The target was the uncharacterized Escherichia coli protein YfeD.

Target sequence: MKRLRNKMTTEELAECLGVAKQTVNRWIREKGWKTEKFPGVKGGRARLILVDTQVCEFIQNTPAFHNTPMLMEAEERIAEYAPGARAPAYRQIINAIDNMTDIEQEKVAQFLSREGIRNFLARLDIDESA

Starting antibody Fv: VH: QVQLQESGPGLVKPSETLSLTCTVSGFIDDDDDWHWVRQAPGKGLEWLGVIEGMTDTHYNTPFTSRLTISVDTSKNQFSLKLSSVTAADTAVYYCARLDTSYLDHWGQGTLVTVSS VL: EIVLTQSPDFQSVTPKEKVTITCRASQSSDSPVHWYQQKPDQSPKLLIKHTNELASGIPSRFSGSGSGTDFTLTINSLEAEDAATYYCQQYHDDSITFGQGTKLEIK

Computed backbone of the complex, before any changes:
């Protein structure tokens, strides 16, 4: 059962439909799907696809999805949306920050503002190499 | 609010490489696509190409052998290189941002003249 | 590749009159058409997005319509400041196509 909501990120819709995010981005460009931008994680903006009649008809008329049951949820998502809120690692990080004291959060924010994310990761010995 | 500014030499000799840089102020969204468009004097708009999501490039067919679009993410800049230029490449060059399927922000444009 | 053909190429118009500019696509698609206004020595400015939606700050005298291969930009009561060149645009196959432009001048 695939669940469609009234507003979904490109990543959420791609995951729901079993396609790459760039495929959804291509559909947005070529079909002119409507989107909204939200303030997301600090320093970024999330783009939400409005899953309206045009989008639903596209999905229904696409042969790859004819045999996949789709459930359009009646519930509206919470009006404010944070990009990456559904990613397991991102959610774990946000939850950990929420458990910090206000003073601890302020100190981390000051460090990130002064040193940047790359220096923060370097001090934790976190890098992209194996 | 995104702002775009083209920079580079205004005069290029025939057969040489035209090189321009677009500096992006403000935040770069991973879902935005960055385009180059040109306009020869007295002529219409001509799309040159795009870099999508900071990695993938697509070029208008007449330019596929001569055009390179690249990005320097550390400087919020993307660049245009057009090789083997002729007088036909004299134009105002614009960088622009795509939102969904339309160009919502344009640079001021920079005139490049190809002349001996 | 889609080719967008605008009509007319040029029109000299009297203020307060209605102006209609057409954009014809060489192939039918579900893609919307967008419209840009360009005044002399200026960058193009987004005018109409998604075929019929006004961009931010655009006066209501402008409107757009169309589908398939035939699209129209309408200026219902022309103002002197509307003297400009107008371009239609579509996105198709990872590419942008512009119409050749329509120049409006004021009589």
């Amino acid at each position: 059962m695939k669940r469609l909501r009234n507003k979904m990120t490109t990543e959420e819709l791609a995951e729901c439909l079993g396609v790459a995010k760039q495929t959804v981005n291509r559909w947005i460009r070529e079909k002119g799907w409507k989107t909204e931008k939200f303030p997301g994680v600090k320093g970024g903006r999330a783009r939400l696809i409005l899953v309206d009649t045009q989008v639903c008809e596209f999905i229904q008329n696409t042969p790859a999805f004819h045999n996949t049951p789709m459930l359009m949820e009646a519930e509206e998502r919470i009006a404010e949306y944070a990009p990456g809120a559904r990613a397991p690692a991102y959610r774990q990080i946000i939850n950990a920050i929420d458990n910090m004291t206000d003073i601890e959060q302020e100190k981390v924010a000051q460090f990130l503002s002064r040193e940047g994310i790359r220096n923060f990761l370097a001090r934790l010995d976190i890098d992209e190499s194996a | 609010q995104v702002q775009l500014q083209e920079s580079g030499p205004g005069l290029v000799k025939p057969s040489e490489t035209l090189s321009l840089t677009c500096t992006v102020s403000g935040f770069i969204d991973d879902d935005d696509d960055w385009h180059w468009v040109r306009q020869a004097p007295g002529k219409g708009l001509e799309w040159l190409g795009v870099i999508e999501g900071m990695t993938d490039t697509h070029y208008n067919t007449p330019f596929t052998s001569r055009l390179t679009i690249s990005v320097d993410t550390s400087k919020n800049q993307f660049s245009l290189k057009l090789s083997s230029v002729t007088a036909a490449d004299t134009a105002v060059y614009y960088c622009a941002r795509l939102d969904t399927s339309y160009l919502d922000h344009w640079g001021q444009g920079t005139l490049v003249t190809v002349s001996s | 590749e889609i080719v967008l053909t605008q009509s007319p190429d040029f029109q000299s118009v009297t203020p307060k009159e209605k102006v209609t500019i057409t954009c014809r696509a060489s192939q039918s698609s579900d893609s919307p058409v967008h419209w840009y206004q360009q005044k002399p020595d200026q960058s193009p400015k987004l005018l109409i997005k998604h075929t019929n939606e006004l961009a931010s700050g655009i006066p209501s005298r402008f409107s757009g319509s169309g589908s398939g291969t035939d699209f129209t930009l309408t200026i219902n009561s022309l103002e002197a400041e509307d003297a400009a060149t107008y371009y239609c645009q579509q996105y198709h196959d990872d590419s942008i196509t512009f119409g050749q432009g329509t120049k409006l001048e004021i009589k």

All structures and binding effects described here were computed; none was measured.

Candidate 1 combined H:D99S, L:E53V, L:Y91R and L:H92Y (H: and L: mark the sequentially numbered heavy and light chains; target residues have no prefix). H:D99 had formed a salt bridge with R47, and L:E53 with K34, while L:Y91 lay against R29 and L:H92 grazed E30. For this variant, binding was expected to be weaker than that of the current lead, the starting design. No reliable pose emerged. Removing acids and adding an arginine opposite basic residues probably hurt, though no single mutation could be blamed.

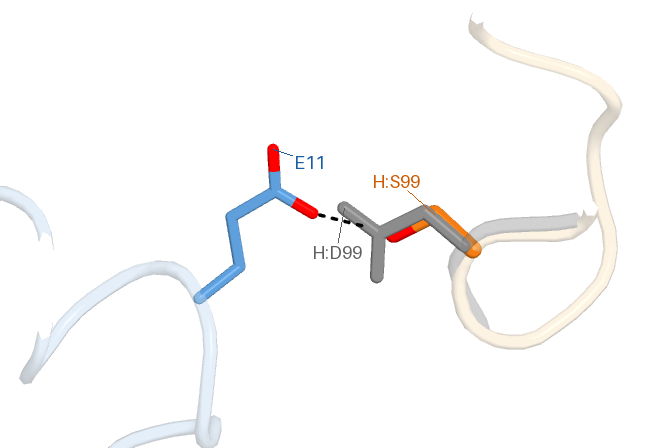
H:D99S is shown with target E11, with the old side chain gray, the new one orange and the target blue. In every panel, a dashed line is a polar contact in that particular model; some don't hold up in repeat predictions, and the text doesn't count them.

Candidate 2 carried H:D31Q, replacing an aspartate that paired with K21 and made a backbone hydrogen bond to R47. Relative to the current lead, the mutation was predicted to disfavor complex formation. Its contacts were uncertain, but glutamine is longer and neutral, so lost attraction to K21 was a plausible cause.

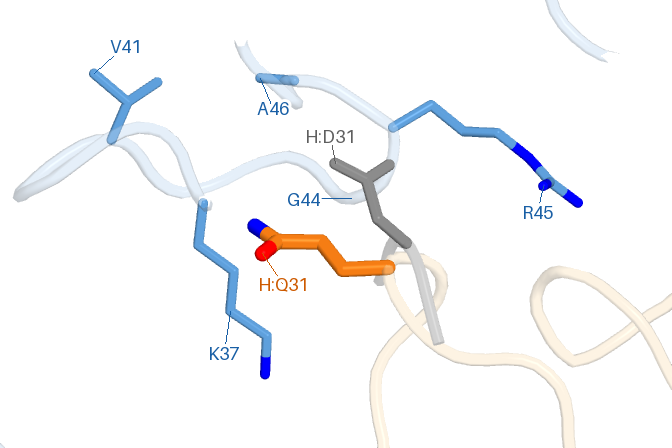
H:D31Q is shown with target K37, G44 and R45.

Candidate 3 changed the same partner of K21 by H:D31K and added H:S101W, where serine had rested against R29. The computed consequence was impaired binding. The complex could not be placed with confidence. Lysine may have been repelled by K21, tryptophan may have been too bulky, or both.

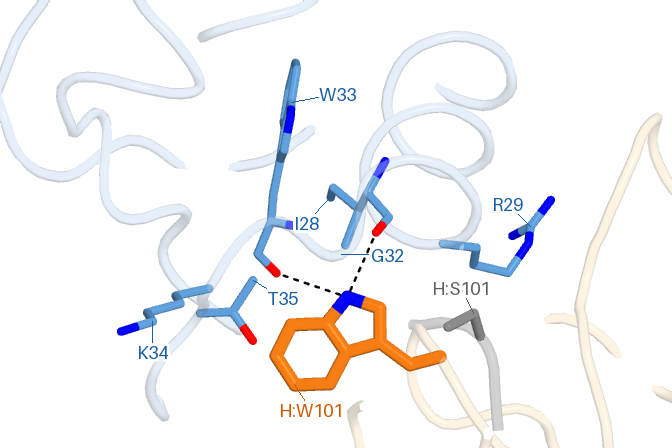
H:S101W is shown with target I28, R29 and W33.

Candidate 4 introduced L:D30Q at an aspartate salt-bridged to K31. With this mutation present, the binder's hold was predicted to loosen. No dependable geometry was obtained, but the result suggested that a neutral amide could not stand in for the charge facing K31.

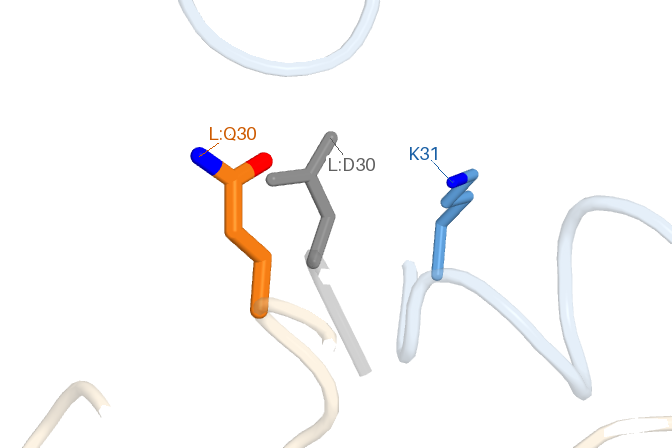
L:D30Q is shown with target K31.

Candidate 5 carried L:H92N, at a histidine that only brushed E30. Binding was expected to be on par with that of the current lead, which was retained. The asparagine's contacts were unresolved; the histidine had perhaps contributed little that could be lost.

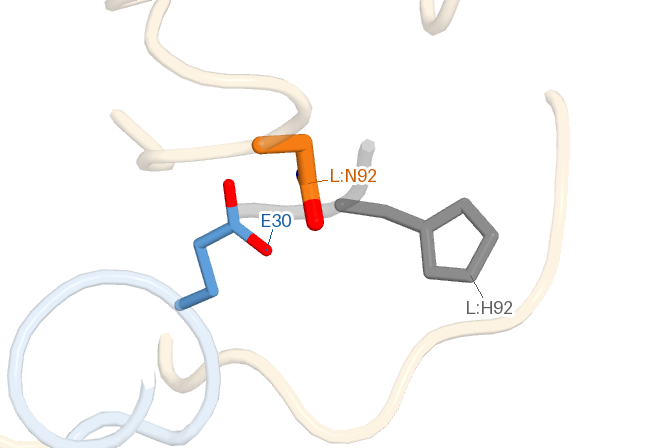
L:H92N is shown with target E30.

Candidate 6 paired H:D31F with L:P32N. The aspartate had engaged K21 and R47, and the proline had sat against G32. In the model, the pair disfavored complex formation relative to the current lead. There was no trustworthy pose. Every replacement of H:D31 had removed its negative charge and fared worse, although here the loss of proline's rigidity could also have mattered.

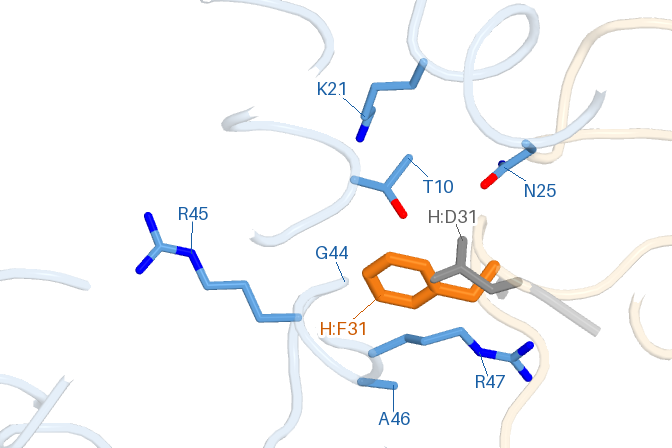
H:D31F is shown with target K21, N25 and R47.

Candidate 7 changed the binder by L:S31N, at a serine hydrogen-bonded to the backbone of E30. What followed was a predicted impairment of binding. The new contacts could not be assigned, but the larger amide may have fitted poorly so close to the target's main chain.

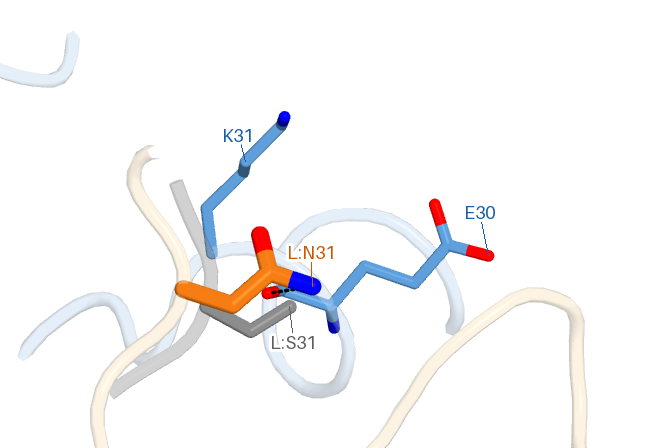
L:S31N is shown with target E30 and K31.

Candidate 8 combined H:T100V, L:D30P, L:D93G and L:D94S. H:T100 had packed against I28 and T35, and L:D30 had paired with K31. L:D93 and L:D94 had made backbone hydrogen bonds to E30 despite sharing its charge. With these mutations, the hold on the target was expected to loosen. The pose was uncertain. Losing the acid opposite K31, as in candidate 4, was one possible cause among several.

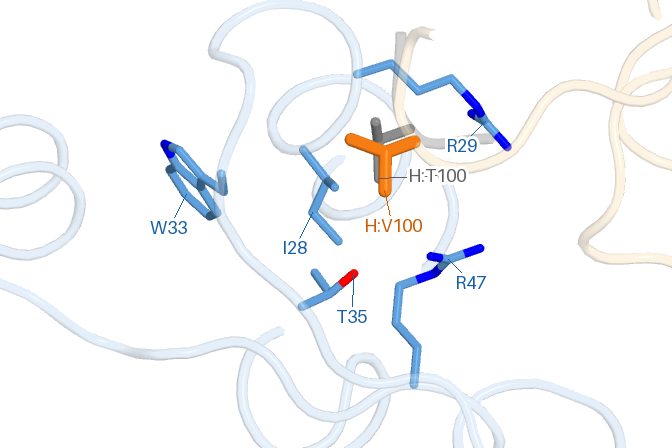
H:T100V is shown with target I28, W33 and T35.

Candidate 9 carried H:D99E, lengthening the acid that paired with R47, and L:D93R, reversing a negative charge beside E30. Predicted binding was about equal to that of the current lead, which stayed in place. Both mutations were electrostatically reasonable, but without a reliable pose, small effects could not be told from opposing ones.

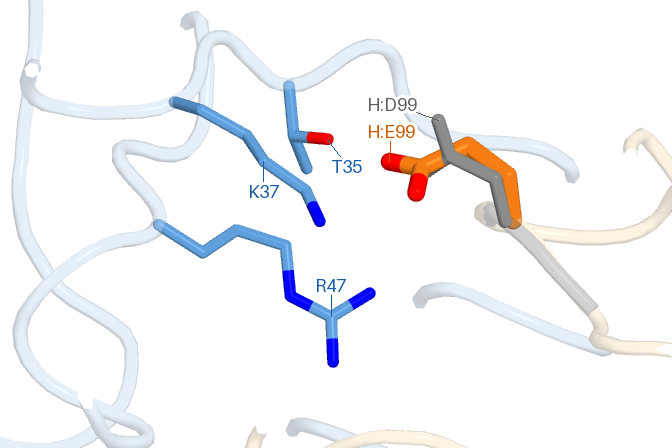
H:D99E is shown with target T35, K37 and R47.

Candidate 10 joined H:E52Y to L:D94W. The glutamate had formed a salt bridge with R29, and the aspartate a backbone hydrogen bond with E30. Relative to the current lead, the pair was computed to disfavor complex formation. No clear arrangement emerged. Taking an acid away from R29 may have been costly, as may adding large aromatic rings.

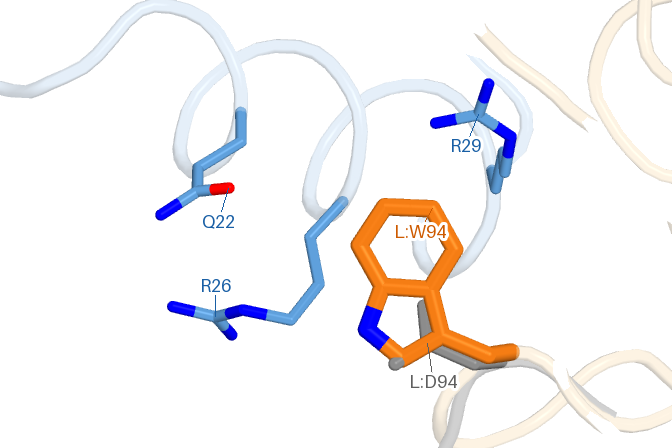
L:D94W is shown with target Q22, R26 and R29.

Candidate 11 changed the binder by H:T100S, removing a methyl group from the CDR-H3 residue that lay against I28 and T35. A large enhancement of predicted binding followed, and this became the current lead. The serine hydrogen-bonded to the backbone of W33. Elsewhere, H:D31 gained a hydrogen bond to N25, and L:Y91 settled against E30. Shedding the branch probably let the hydroxyl reach the target's main chain and the neighboring loops seat better.

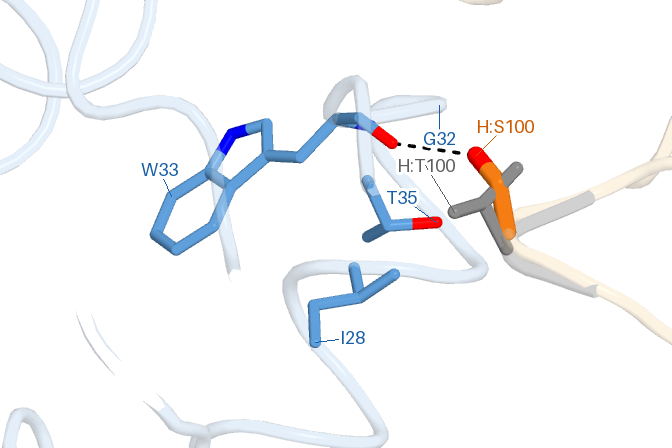
H:T100S is shown with target I28, G32, W33 and T35.

Candidate 12 introduced H:S100V at the serine now bonded to W33. With valine present, the hold was predicted to loosen greatly. Its contacts could not be established. Valine is branched like threonine and has no hydroxyl, so the series suggested a need for a small, unbranched side chain able to hydrogen-bond.

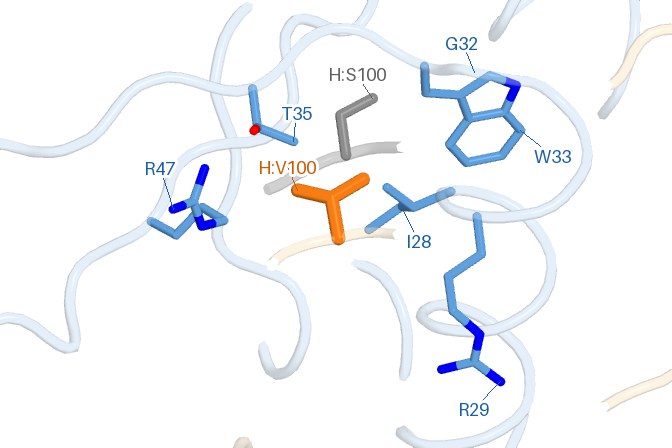
H:S100V is shown with target I28, W33 and T35.

Candidate 13 carried L:D94S, at an aspartate that made a backbone hydrogen bond to E30 while placing a like charge near it. Binding was expected to match that of the current lead, and the mutation was not kept. Serine preserved the bond without the repulsion. H:F27 shifted from G44 to K42 and R45, and H:D32 gained a salt bridge with K37, but the bridges from H:D30 to K21 and H:D99 to R47 disappeared. Gains and losses may have cancelled.

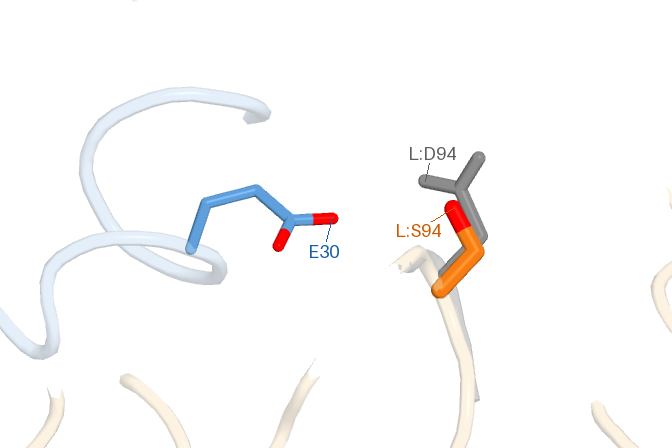
L:D94S is shown with target E30.

Candidate 14 introduced H:S101T, adding a methyl group to the serine resting on R29. Relative to the current lead, it was predicted to strongly disfavor complex formation. No credible pose was found. Limited room at this part of CDR-H3 would explain the result and would also fit the tryptophan variant in candidate 3.

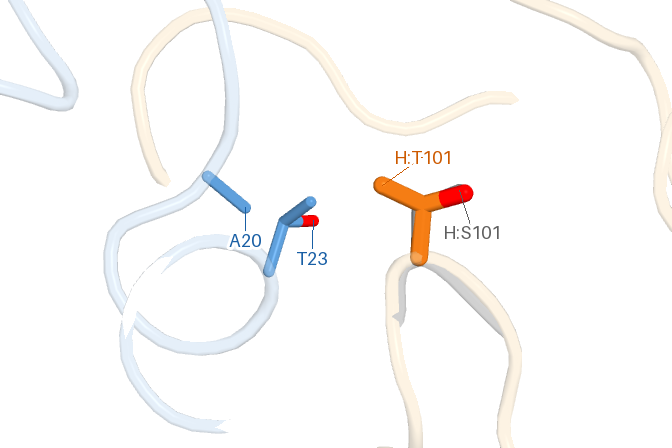
H:S101T is shown with target A20 and T23.

Candidate 15 changed the binder by H:D99E and L:D94G. In the current lead, H:D99 had hydrogen-bonded to T35 and paired with R47, while L:D94 still bonded to E30 with its charge close by. The modelled result was enhanced binding, and both mutations were carried forward. Glutamate kept the T35 and R47 interactions, glycine kept the backbone bond, and H:F27 lost contact with G44. Relief of repulsion at E30 or the longer reach of glutamate may have helped. Neither was isolated, and removing the charge with L:D94S had not been enough.

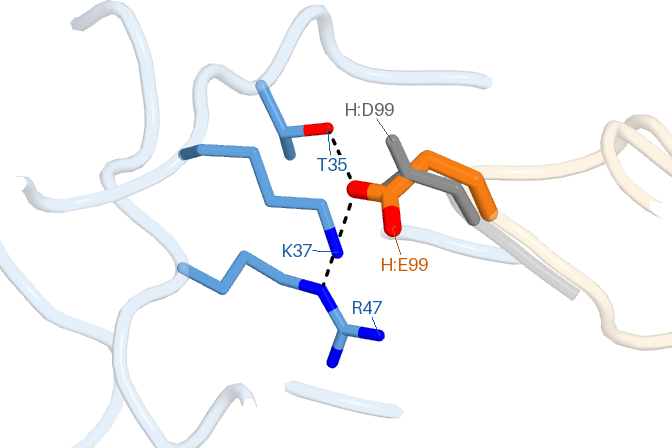
H:D99E is shown with target T35, K37 and R47.

Candidate 16 combined H:L98Q, L:S29L, L:L54S and L:D93N. H:L98 had packed against R29, L:S29 and L:L54 had no persistent target contact, and L:D93 had made a backbone hydrogen bond to the like-charged E30. With this set present, the hold was predicted to tighten, and the candidate became the current lead. H:Q98 only skimmed R29, while L:L29 and L:S54 stayed off the interface. L:N93 kept the backbone bond without the charge, and L:H92 gained a hydrogen bond to E30. L:S31 traded its bond to E30 for packing against K31, and H:S101 no longer rested on R29. Reduced repulsion around E30 was a likely contributor, but the gain belonged to the set as a whole.

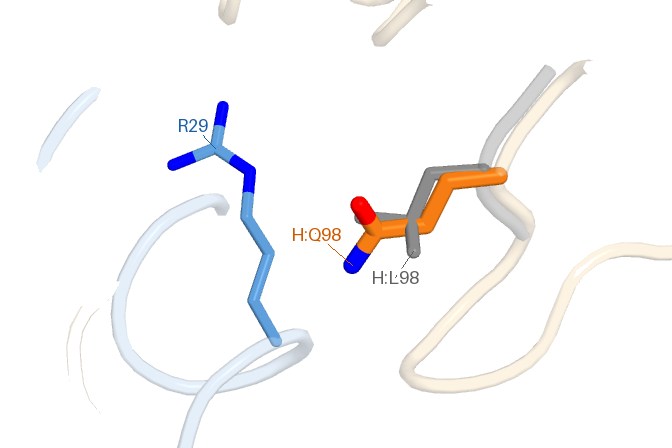
H:L98Q is shown with target R29.

Candidate 17 carried H:W34L and L:G94S. The tryptophan had no lasting target contact, and the glycine by now only grazed E30. Expected binding was on par with that of the current lead, so neither mutation was adopted. Leucine likewise made no steady contact, and serine remained marginal, which probably explained the tolerance. New contacts from H:F27 to G44 and R45, and from H:D32 to R45, brought no net benefit.

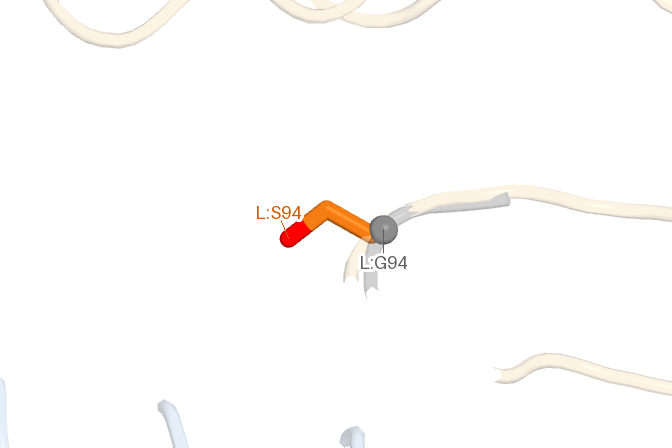
L:G94S is shown, with no target residue near enough to draw.

Candidate 18 paired H:D30T with L:H92K, replacing a salt-bridge partner of K21 and a hydrogen-bond partner of E30, respectively. In the prediction, complex formation was essentially unaffected, and the current lead stood. Threonine lost touch with the target, lysine scarcely reached E30, and H:D31 lost its bond to N25. Salt bridges from H:D32 to R45 and H:E99 to K37 may have compensated, although H:R97 also came near the like-charged R45.

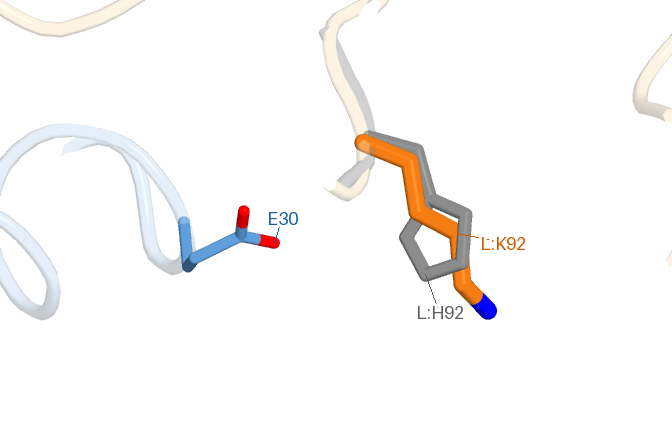
L:H92K is shown with target E30.

Candidate 19 changed the binder by H:W34L and H:G53V. The tryptophan had made no stable target contact, and the glycine had only brushed R29. No net effect on binding was predicted, and the current lead was kept. Neither new side chain engaged the target. H:D29 gained a hydrogen bond to the backbone of R45, and H:E99 packed and paired with K37; the contacts did not explain why this gave no advantage.

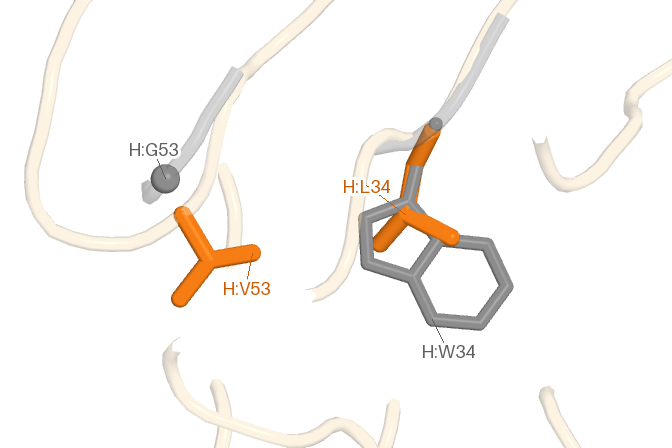
H:G53V and H:W34L are shown, with no target residue near enough to draw.

The best design overall was candidate 16, carrying H:L98Q, H:D99E, H:T100S, L:S29L, L:L54S, L:D93N and L:D94G. Its predicted binding was far better than that of the starting design, and its interface was modelled with confidence.

Final sequence: VH: QVQLQESGPGLVKPSETLSLTCTVSGFIDDDDDWHWVRQAPGKGLEWLGVIEGMTDTHYNTPFTSRLTISVDTSKNQFSLKLSSVTAADTAVYYCARQESSYLDHWGQGTLVTVSS VL: EIVLTQSPDFQSVTPKEKVTITCRASQSLDSPVHWYQQKPDQSPKLLIKHTNESASGIPSRFSGSGSGTDFTLTINSLEAEDAATYYCQQYHNGSITFGQGTKLEIK

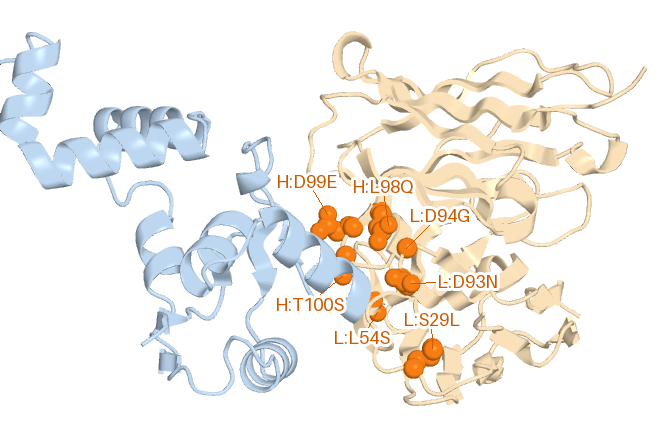
The final complex is shown with the target pale blue, the binder pale orange and the side chains that differ from the start as orange spheres.

Taken together, the predictions favored acidic side chains facing the target's basic residues: H:D31 at K21, H:D33 and H:E52 at R29, H:E99 at R47, L:D30 at K31 and L:E53 at K34. Single mutations supported this for H:D31 and L:D30. The others rested on modelled contacts or combined mutations, and the acid at H:D30 appeared dispensable. H:F27 against K42 and G43, L:P32 and L:H50 around G32, and L:Y91 against R29 and E30 supplied further contact.

The clearest preference was for small residues in CDR-H3, with H:S100 bonding to the backbone of W33 and H:S101 beside it. Serine was also preferred to asparagine at L:S31. Near the acidic E30, the favored design had neutral L:N93 and L:G94, though each arrived with other mutations. The predictions argued against branched or bulky replacements for H:S100 and H:S101, against stripping the charge from H:D31 or L:D30 and, more tentatively, against clustering acids beside E30.